# Designing a minibinder for a CENP-V/GFA domain-containing protein

The target is a CENP-V/GFA domain-containing protein from Botryosphaeriaceae.

Target sequence, possibly a single domain: MSYTGGCQCGKVKYTFTSEPIHTALCYCTNCQRQTGSTNTASLTVAQQSFTSTGAAPKVYSRKSDAGADVHNHFCGDCGTTCWLTGTLADSVGMLNVRIGTLDDLTLNQKWAPKMEVYCREKYAWLPKLEGTKAFDAMVTAEAIEPFKKGAQ

Starting binder sequence: GGGGESELVKRALKLMKKLFKYFRKNPDEPENSKEAMKLLAEIFKVLDEMDDEEAEQFEKEVEKLIQ

All structures and outcomes here come from computation, not from measurement.

## The three helices and their loops

If the starting binder, our first parent, receives D28V/M37A/I43Y/E59D, would you expect stronger or weaker binding?

Prediction: Weaker, so the parent stays. On binder helix 2, M37 rests against target A46 and M94, whereas alanine only grazes target V92 and M94. On helix 3, E59 hydrogen-bonds to the backbone of target D136 and A137, and the shorter aspartate reaches only D136. Binder Y43 gains a bond to the backbone of target V139, and V28 brushes target S91, but the pose shifts and helix 1 loses some packing. No single swap can be blamed.

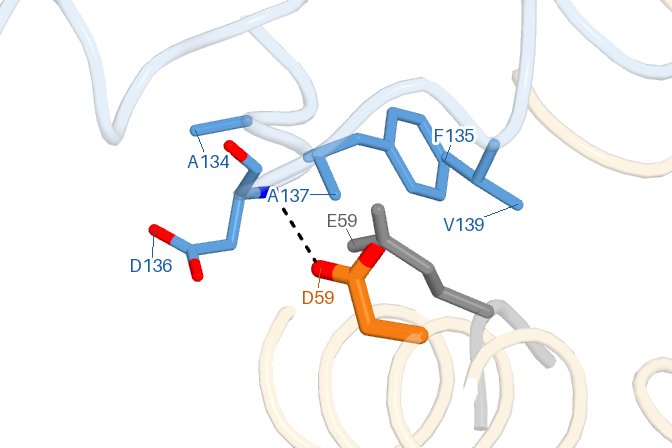
E59D beside target A134, F135, D136, A137 and V139, with the old side chain gray, the new one orange and target residues blue. In every panel, a dashed line is a polar contact in that particular model; the text goes by what most predictions agree on, which may be fewer bonds.

Does R24K make the modelled binder less sticky toward the target?

Prediction: No, about equally sticky, and the parent stays. Arginine on helix 1 skims target F147. Lysine lies more closely against that ring and keeps the positive charge, with no evident benefit.

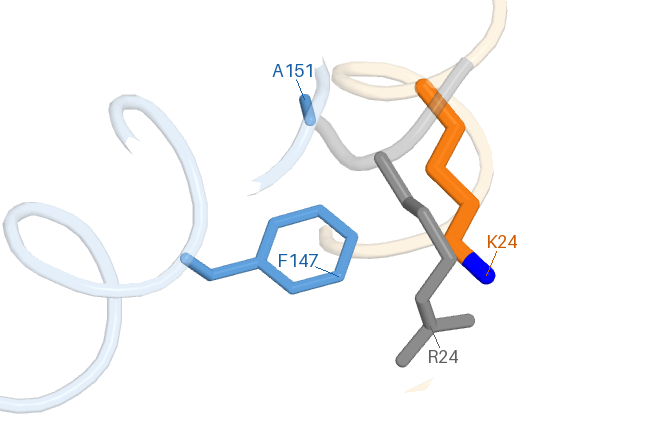
R24K beside target F147 and A151.

In the model, does L19M/F23I/E29K/E59L tighten or loosen the complex?

Prediction: It loosens it, and the swaps are dropped. Leucine at 59 touches target V139 but cannot make glutamate's hydrogen bonds. On helix 1, M19 has only light contact with target I144, and I23 trades target S91, I144 and K148 for F147 while keeping V92. Binder loop position 29 makes no lasting contact either way. Lost bonds and thinner packing may both contribute.

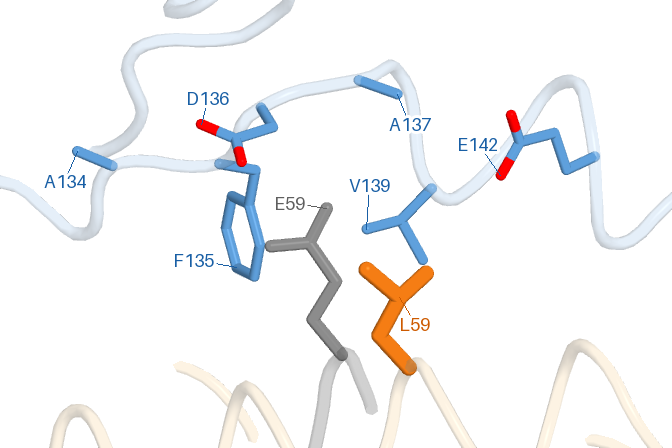
E59L beside target F135, D136, A137 and V139.

Is a gain, a loss or no change expected from S33N/D48P/E59H/E63K?

Prediction: A large loss, so the parent stays. The variant cannot be placed reliably on the target, leaving only the old contacts as clues. Binder D48 forms a salt bridge with target K114 and bonds through its backbone to target K133. Proline removes that charge and may distort helix 2, while histidine replaces the hydrogen-bonding glutamate at 59. Binder S33 and E63 make only glancing contacts in the parent.

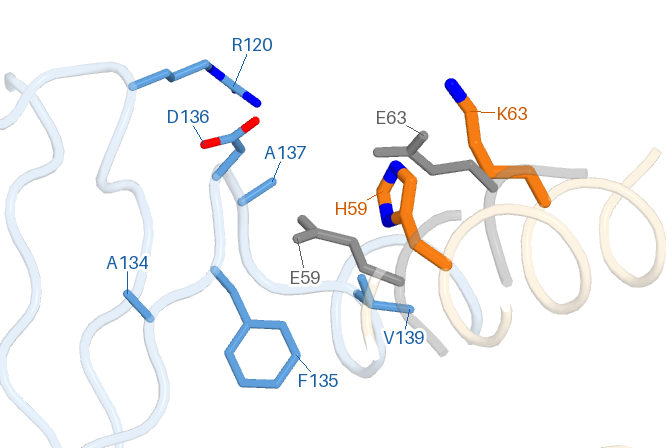
E59H/E63K beside target R120, F135, D136, A137 and V139.

What do you predict M37F does to complex formation?

Prediction: It favors it, and this design becomes the parent. Phenylalanine on helix 2 keeps methionine's contacts with target A46 and M94 and adds I21, V45 and G93, along with a backbone-to-backbone hydrogen bond to target V92. As the only swap, it earns the credit. The broad, rigid ring probably fills this largely nonpolar patch better than a slender chain does.

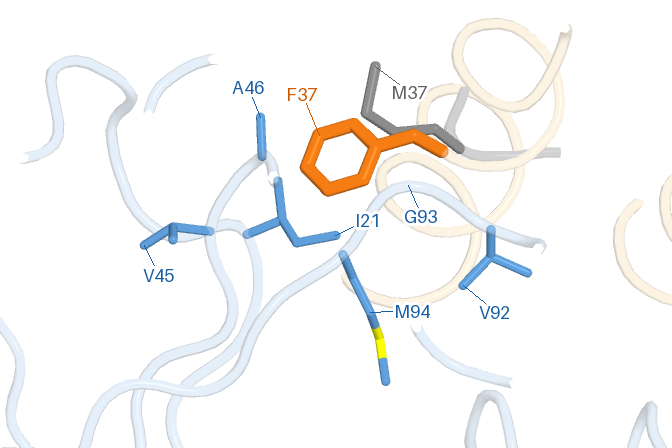
M37F among target I21, V45, A46, V92, G93 and M94.

Would you expect F37P/L47K/D52K/E59T to give a stronger or weaker binder?

Prediction: Much weaker, and it is set aside with no dependable bound structure. Proline removes the ring at 37 and probably disrupts helix 2. Lysine at 47 puts a charge where leucine meets target M115, and lysine at 52 could turn a salt bridge with target K128 into repulsion. Threonine at 59 may be too short for glutamate's hydrogen bonds. Any of these could matter.

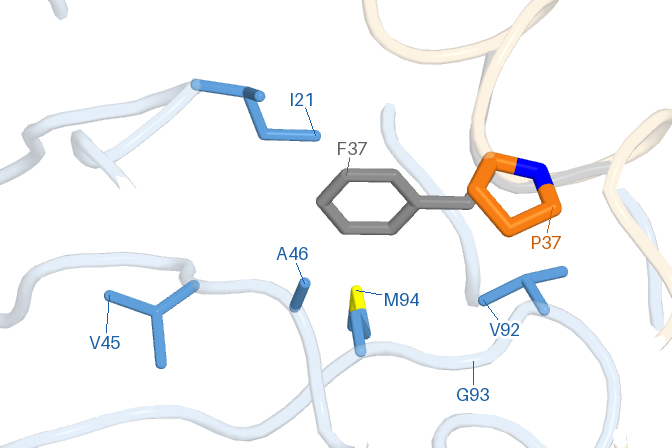
F37P, overlaid on the parent's pose, among target I21, V45, A46, V92, G93 and M94.

## The edges of the interface

With M50L, is the binder expected to be less sticky?

Prediction: No, it is about as sticky as the parent, which stays. This loop residue bonds to target K133 through its backbone, which leucine supplies just as methionine does.

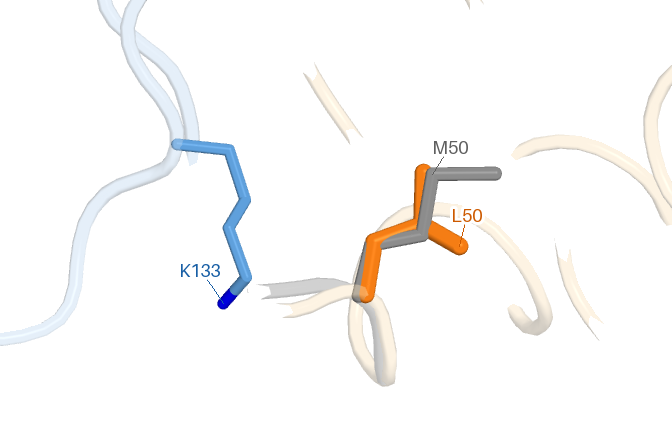
M50L beside target K133.

Does I66A tighten or loosen the modelled complex?

Prediction: Neither, and the swap is not kept. At the end of helix 3, alanine still sits against target A143, suggesting that isoleucine's extra bulk adds little.

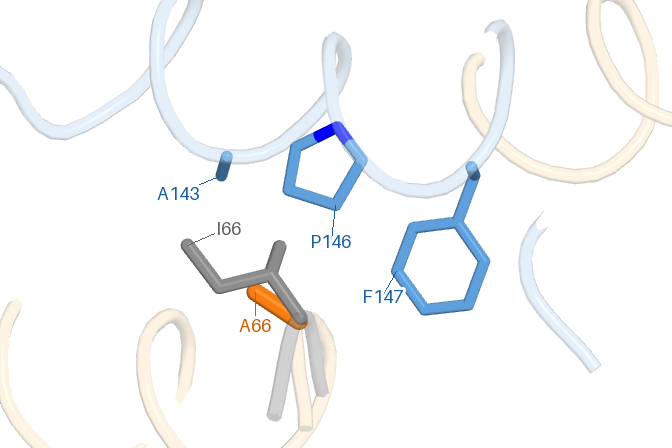
I66A beside target A143, P146 and F147.

With F37 in the binder, do you predict a gain, a loss or no change from R24K?

Prediction: Essentially no change, so the parent stays. Arginine brushes target F147, A151 and Q152, and lysine only A151. Binder F20 also loses contact with target I144, at no apparent cost.

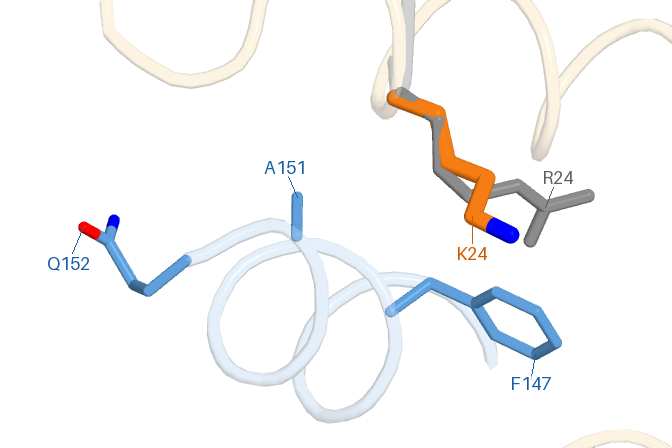
R24K beside target F147, A151 and Q152.

How is K21R/F23L/M50L/D52Q expected to affect complex formation?

Prediction: Formation is favored, and all four swaps enter the parent. On helix 3, position 52 exchanges its salt bridge with target K128 for packing against target A134 and a hydrogen bond to its backbone. Nearby, binder A55 gains contact with target K133, and on helix 2, L40 meets target V92.

Other contacts shrink. Binder L23 keeps target V92 but lacks the ring's contacts with S91, I144 and K148, and binder L50 now only grazes target K133. Position 21 has no stable contact before or after. Glutamine's longer reach and hydrogen-donating amide could explain the gain, but no design isolates it.

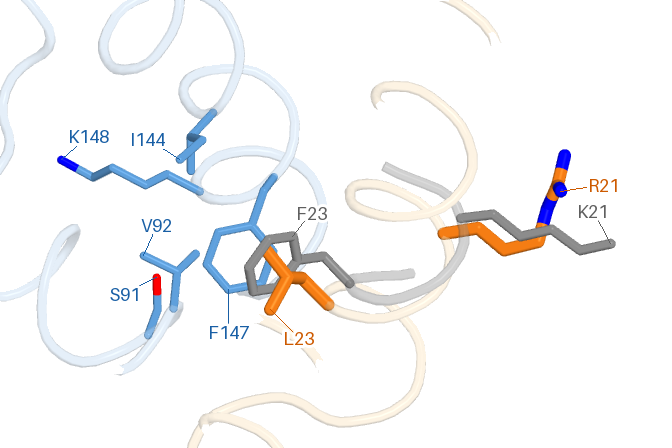
F23L/K21R with target S91, V92, I144, F147 and K148.

## The nonpolar face and its polar neighbors

If F20I/D28V/E42R/L47M is made, is the modelled binder stronger or weaker?

Prediction: Stronger, and it becomes the parent. On helix 2, methionine at 47 keeps leucine's contact with target M115 and extends to F135 and T140, plausibly because it is longer and more flexible. In the loop, V28 settles against target S91, where aspartate has no steady partner. On helix 1, I20 keeps target A143 and exchanges I144 for F147, while position 42 remains unengaged. New hydrogen bonds link binder S33 to the backbone of target D90, and binder K34 to target Q48. The credit belongs to the set.

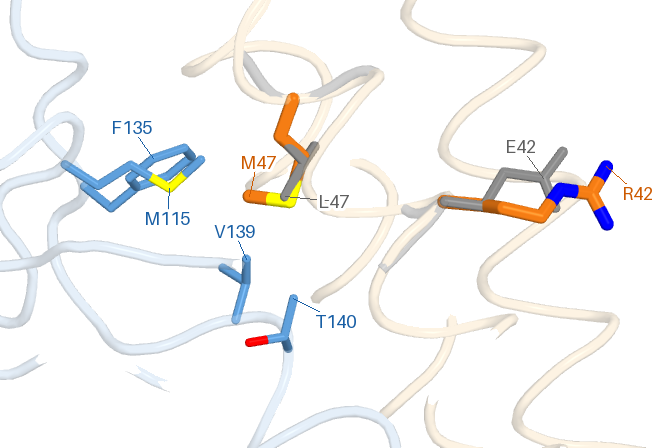
L47M/E42R with target M115, F135, V139 and T140.

Does M47K/L50I/Q52R/E59R leave the binder less sticky in the model?

Prediction: Yes, far less sticky, so the parent stays. No trustworthy pose emerges. Lysine would bring a charge against target M115 and F135, which probably suits them poorly. The arginines replace two side chains that bond to the target backbone at A134, D136 and A137, and may not fit there. Binder L50 has little contact to lose.

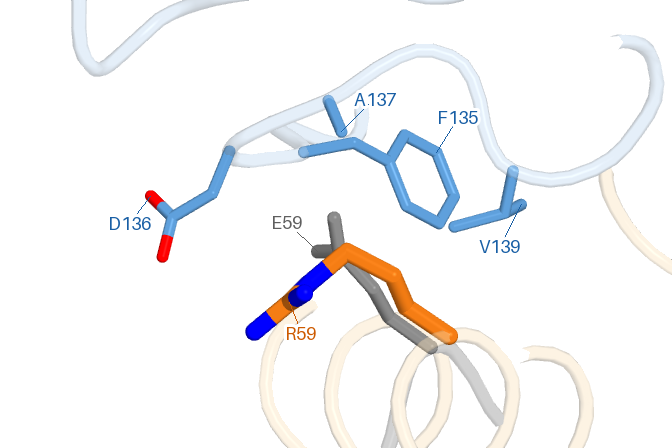
E59R, overlaid on the parent's pose, beside target F135, D136, A137 and V139.

Gain, loss or no change: what is expected from F37V/A41S/F58Y/E59I?

Prediction: A large loss, and the swaps are discarded. Valine at 37 keeps only target M94 from the patch the ring covers. Binder Y58 loses phenylalanine's contact with target V139, and binder I59 lies against target F135 and V139 without hydrogen bonds. Binder S41 still meets target I21. An underfilled patch and a loosened helix 3 are likely contributors.

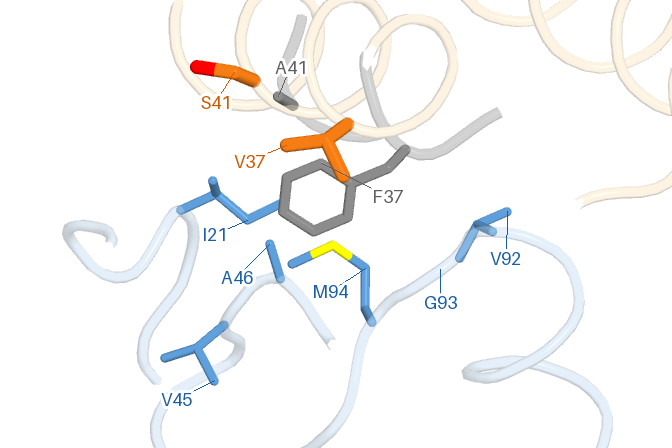
F37V/A41S among target I21, V45, A46, V92, G93 and M94.

What do you predict for complex formation with L23I/F44L/D48N/Q52E?

Prediction: It is disfavored, so the parent stays. Binder I23 keeps target I144 but loses S91 and V92. On helix 2, the smaller L44 keeps target I21 and H22 but loses T140, and neutral N48 gives up the salt bridge to target K114. Binder E52, lacking an amide donor, leaves target A134 and only skims K128. Each swap looks conservative, but their costs may add up.

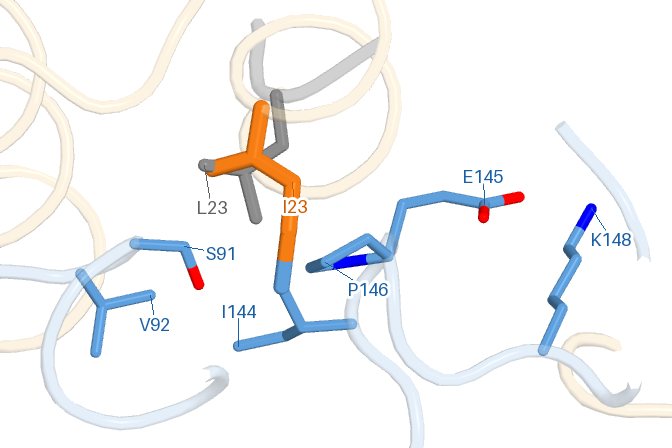
L23I beside target S91, V92, I144 and K148.

Would L40K/A41Y/E59Q/L65F be expected to bind more strongly or more weakly?

Prediction: Far more weakly, and it is not kept. On helix 2, L40 lies against target I21 and V92. Lysine instead meets target V92 and M94, probably an uncomfortable setting for a charge. Binder Q59 keeps target F135 but loses the hydrogen bonds, despite matching glutamate in length. Binder Y41 still touches target I21, position 65 loses its faint contact with target F147, and helix 1 sheds some packing.

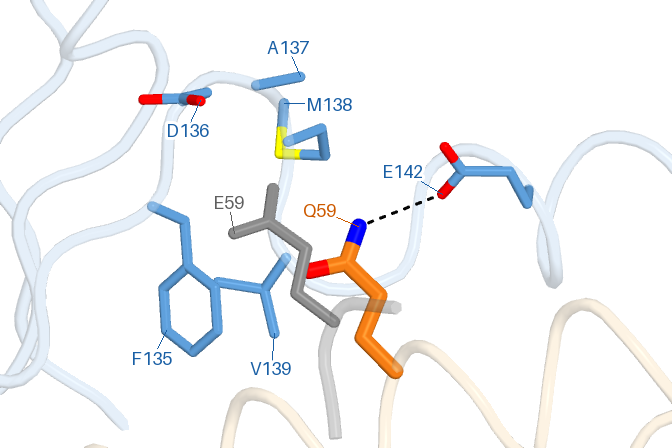
E59Q beside target F135, D136, A137 and V139.

Is the computed complex tighter or looser with I20G/A36F/F44D/A55E?

Prediction: Much looser, so the parent stays. The bound arrangement is too uncertain to read, so the reasons are inferred from the parent. Glycine removes the side chain facing target A143 and F147, and aspartate puts a charge where a ring meets target I21, H22 and T140. Binder A36 sits against target V92, and binder A55 against target K133 and F135, where larger residues may have no room.

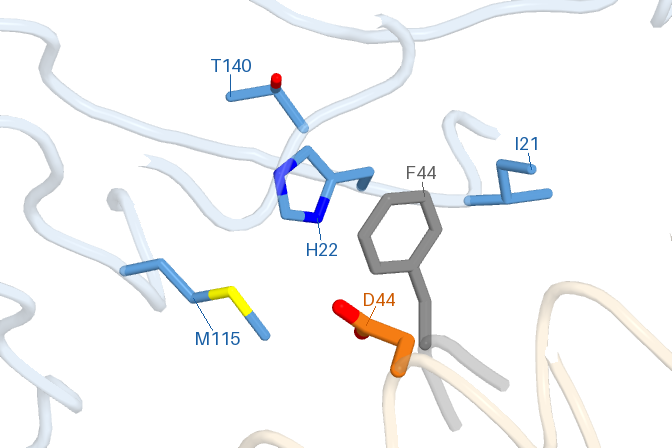
F44D beside target I21, H22, M115 and T140.

Would you predict a less sticky binder from V28K/F44A/E59D/L65F?

Prediction: Yes, less sticky, and the swaps are dropped. Binder K28 loses target S91, and binder A44 retains only target I21. Aspartate at 59 bonds to the backbone of target V139 instead of D136 and A137, while binder F65 has no lasting contact. The hydrogen bonds from binder S33 and K34 also vanish, so the cost may be spread across the interface.

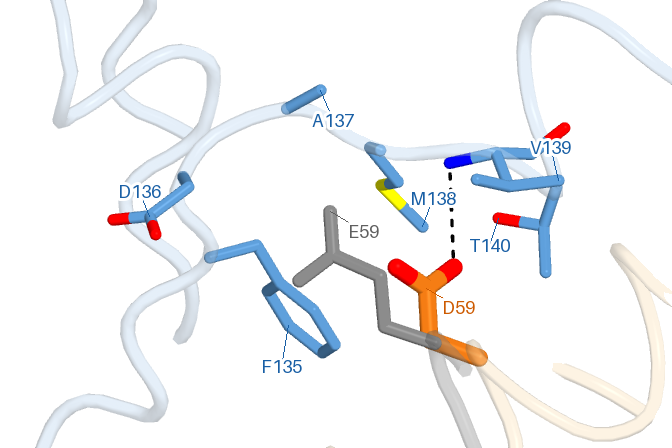
E59D beside target F135, D136, A137 and V139.

## The rim around target F147

In this parent, does R24K tighten or loosen the modelled complex?

Prediction: Neither, and arginine stays. Both long, positive side chains lie against target F147. Elsewhere, binder L50 gains a backbone hydrogen bond to target K133, while binder K34 loses its bond to target Q48.

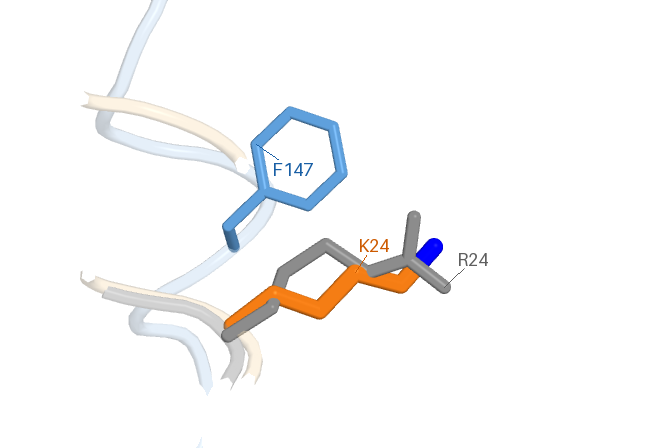
R24K beside target F147.

Do you expect a gain, a loss or no change from I66A in this parent?

Prediction: No appreciable change, and isoleucine stays. Its packing against target E142 and A143 gives way to light contact with A143, P146 and F147, and binder L50 gains a backbone bond to target K133. The tip of helix 3 again seems to contribute little.

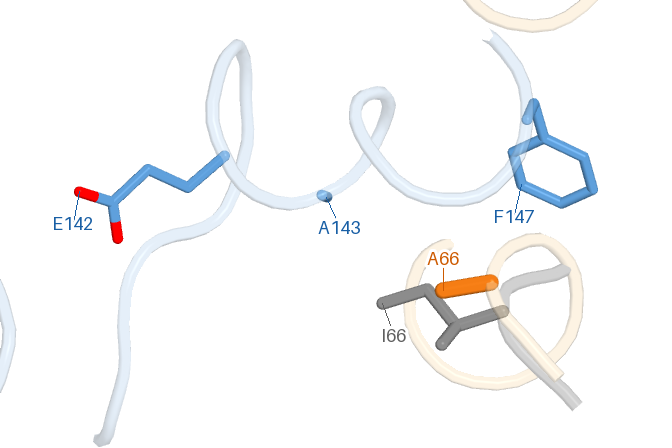
I66A beside target E142, A143 and F147.

## The whole interface

The best design carries M37F, K21R/F23L/M50L/D52Q and F20I/D28V/E42R/L47M. It is predicted to bind far better than the starting binder, with a confidently modelled interface.

Final binder sequence: GGGGESELVKRALKLMKKLIRYLRKNPVEPENSKEAFKLLARIFKVMDELDQEEAEQFEKEVEKLIQ

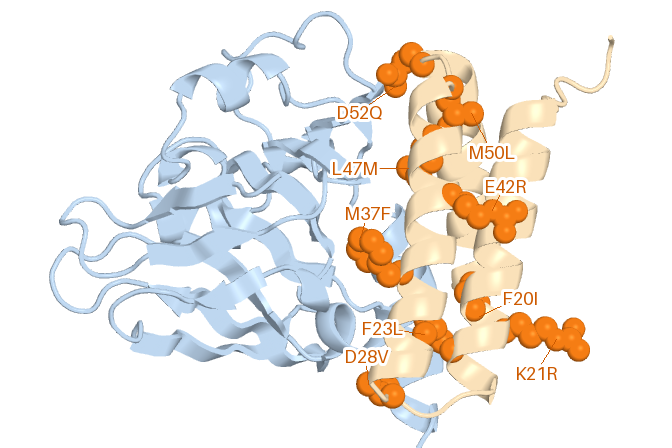
The final complex, with the target pale blue, the binder pale orange and side chains that differ from the start as orange spheres.

The predictions favor a broad nonpolar face on binder helix 2. The firmest lesson is phenylalanine at 37, covering target I21, V45, A46, G93 and M94, since this is the only gain traced to one swap. Grouped swaps also support leucine at 40 against target I21 and V92, phenylalanine at 44 against target I21, H22 and T140, and methionine at 47 against target M115, F135 and T140. On helix 1 and the following loop, aliphatic side chains at 20, 23 and 28 extend this face over target S91, V92, A143, I144 and F147.

Around that face, the predictions favor polar side chains of suitable reach: aspartate at 48 for target K114, glutamine at 52 for the backbone of target A134, and glutamate at 59 for the backbone of target D136 and A137. Although binder E59 sits near the like charge of target D136, every design that replaces it fares worse, always with other swaps present. Lysine at 24, leucine at 50 and alanine at 66 each make little difference alone.

On the evidence of grouped swaps, the predictions argue against charges at binder positions 40, 44 and 47, smaller residues at 37 and 44, added bulk at 36 and 55, and proline in helix 2.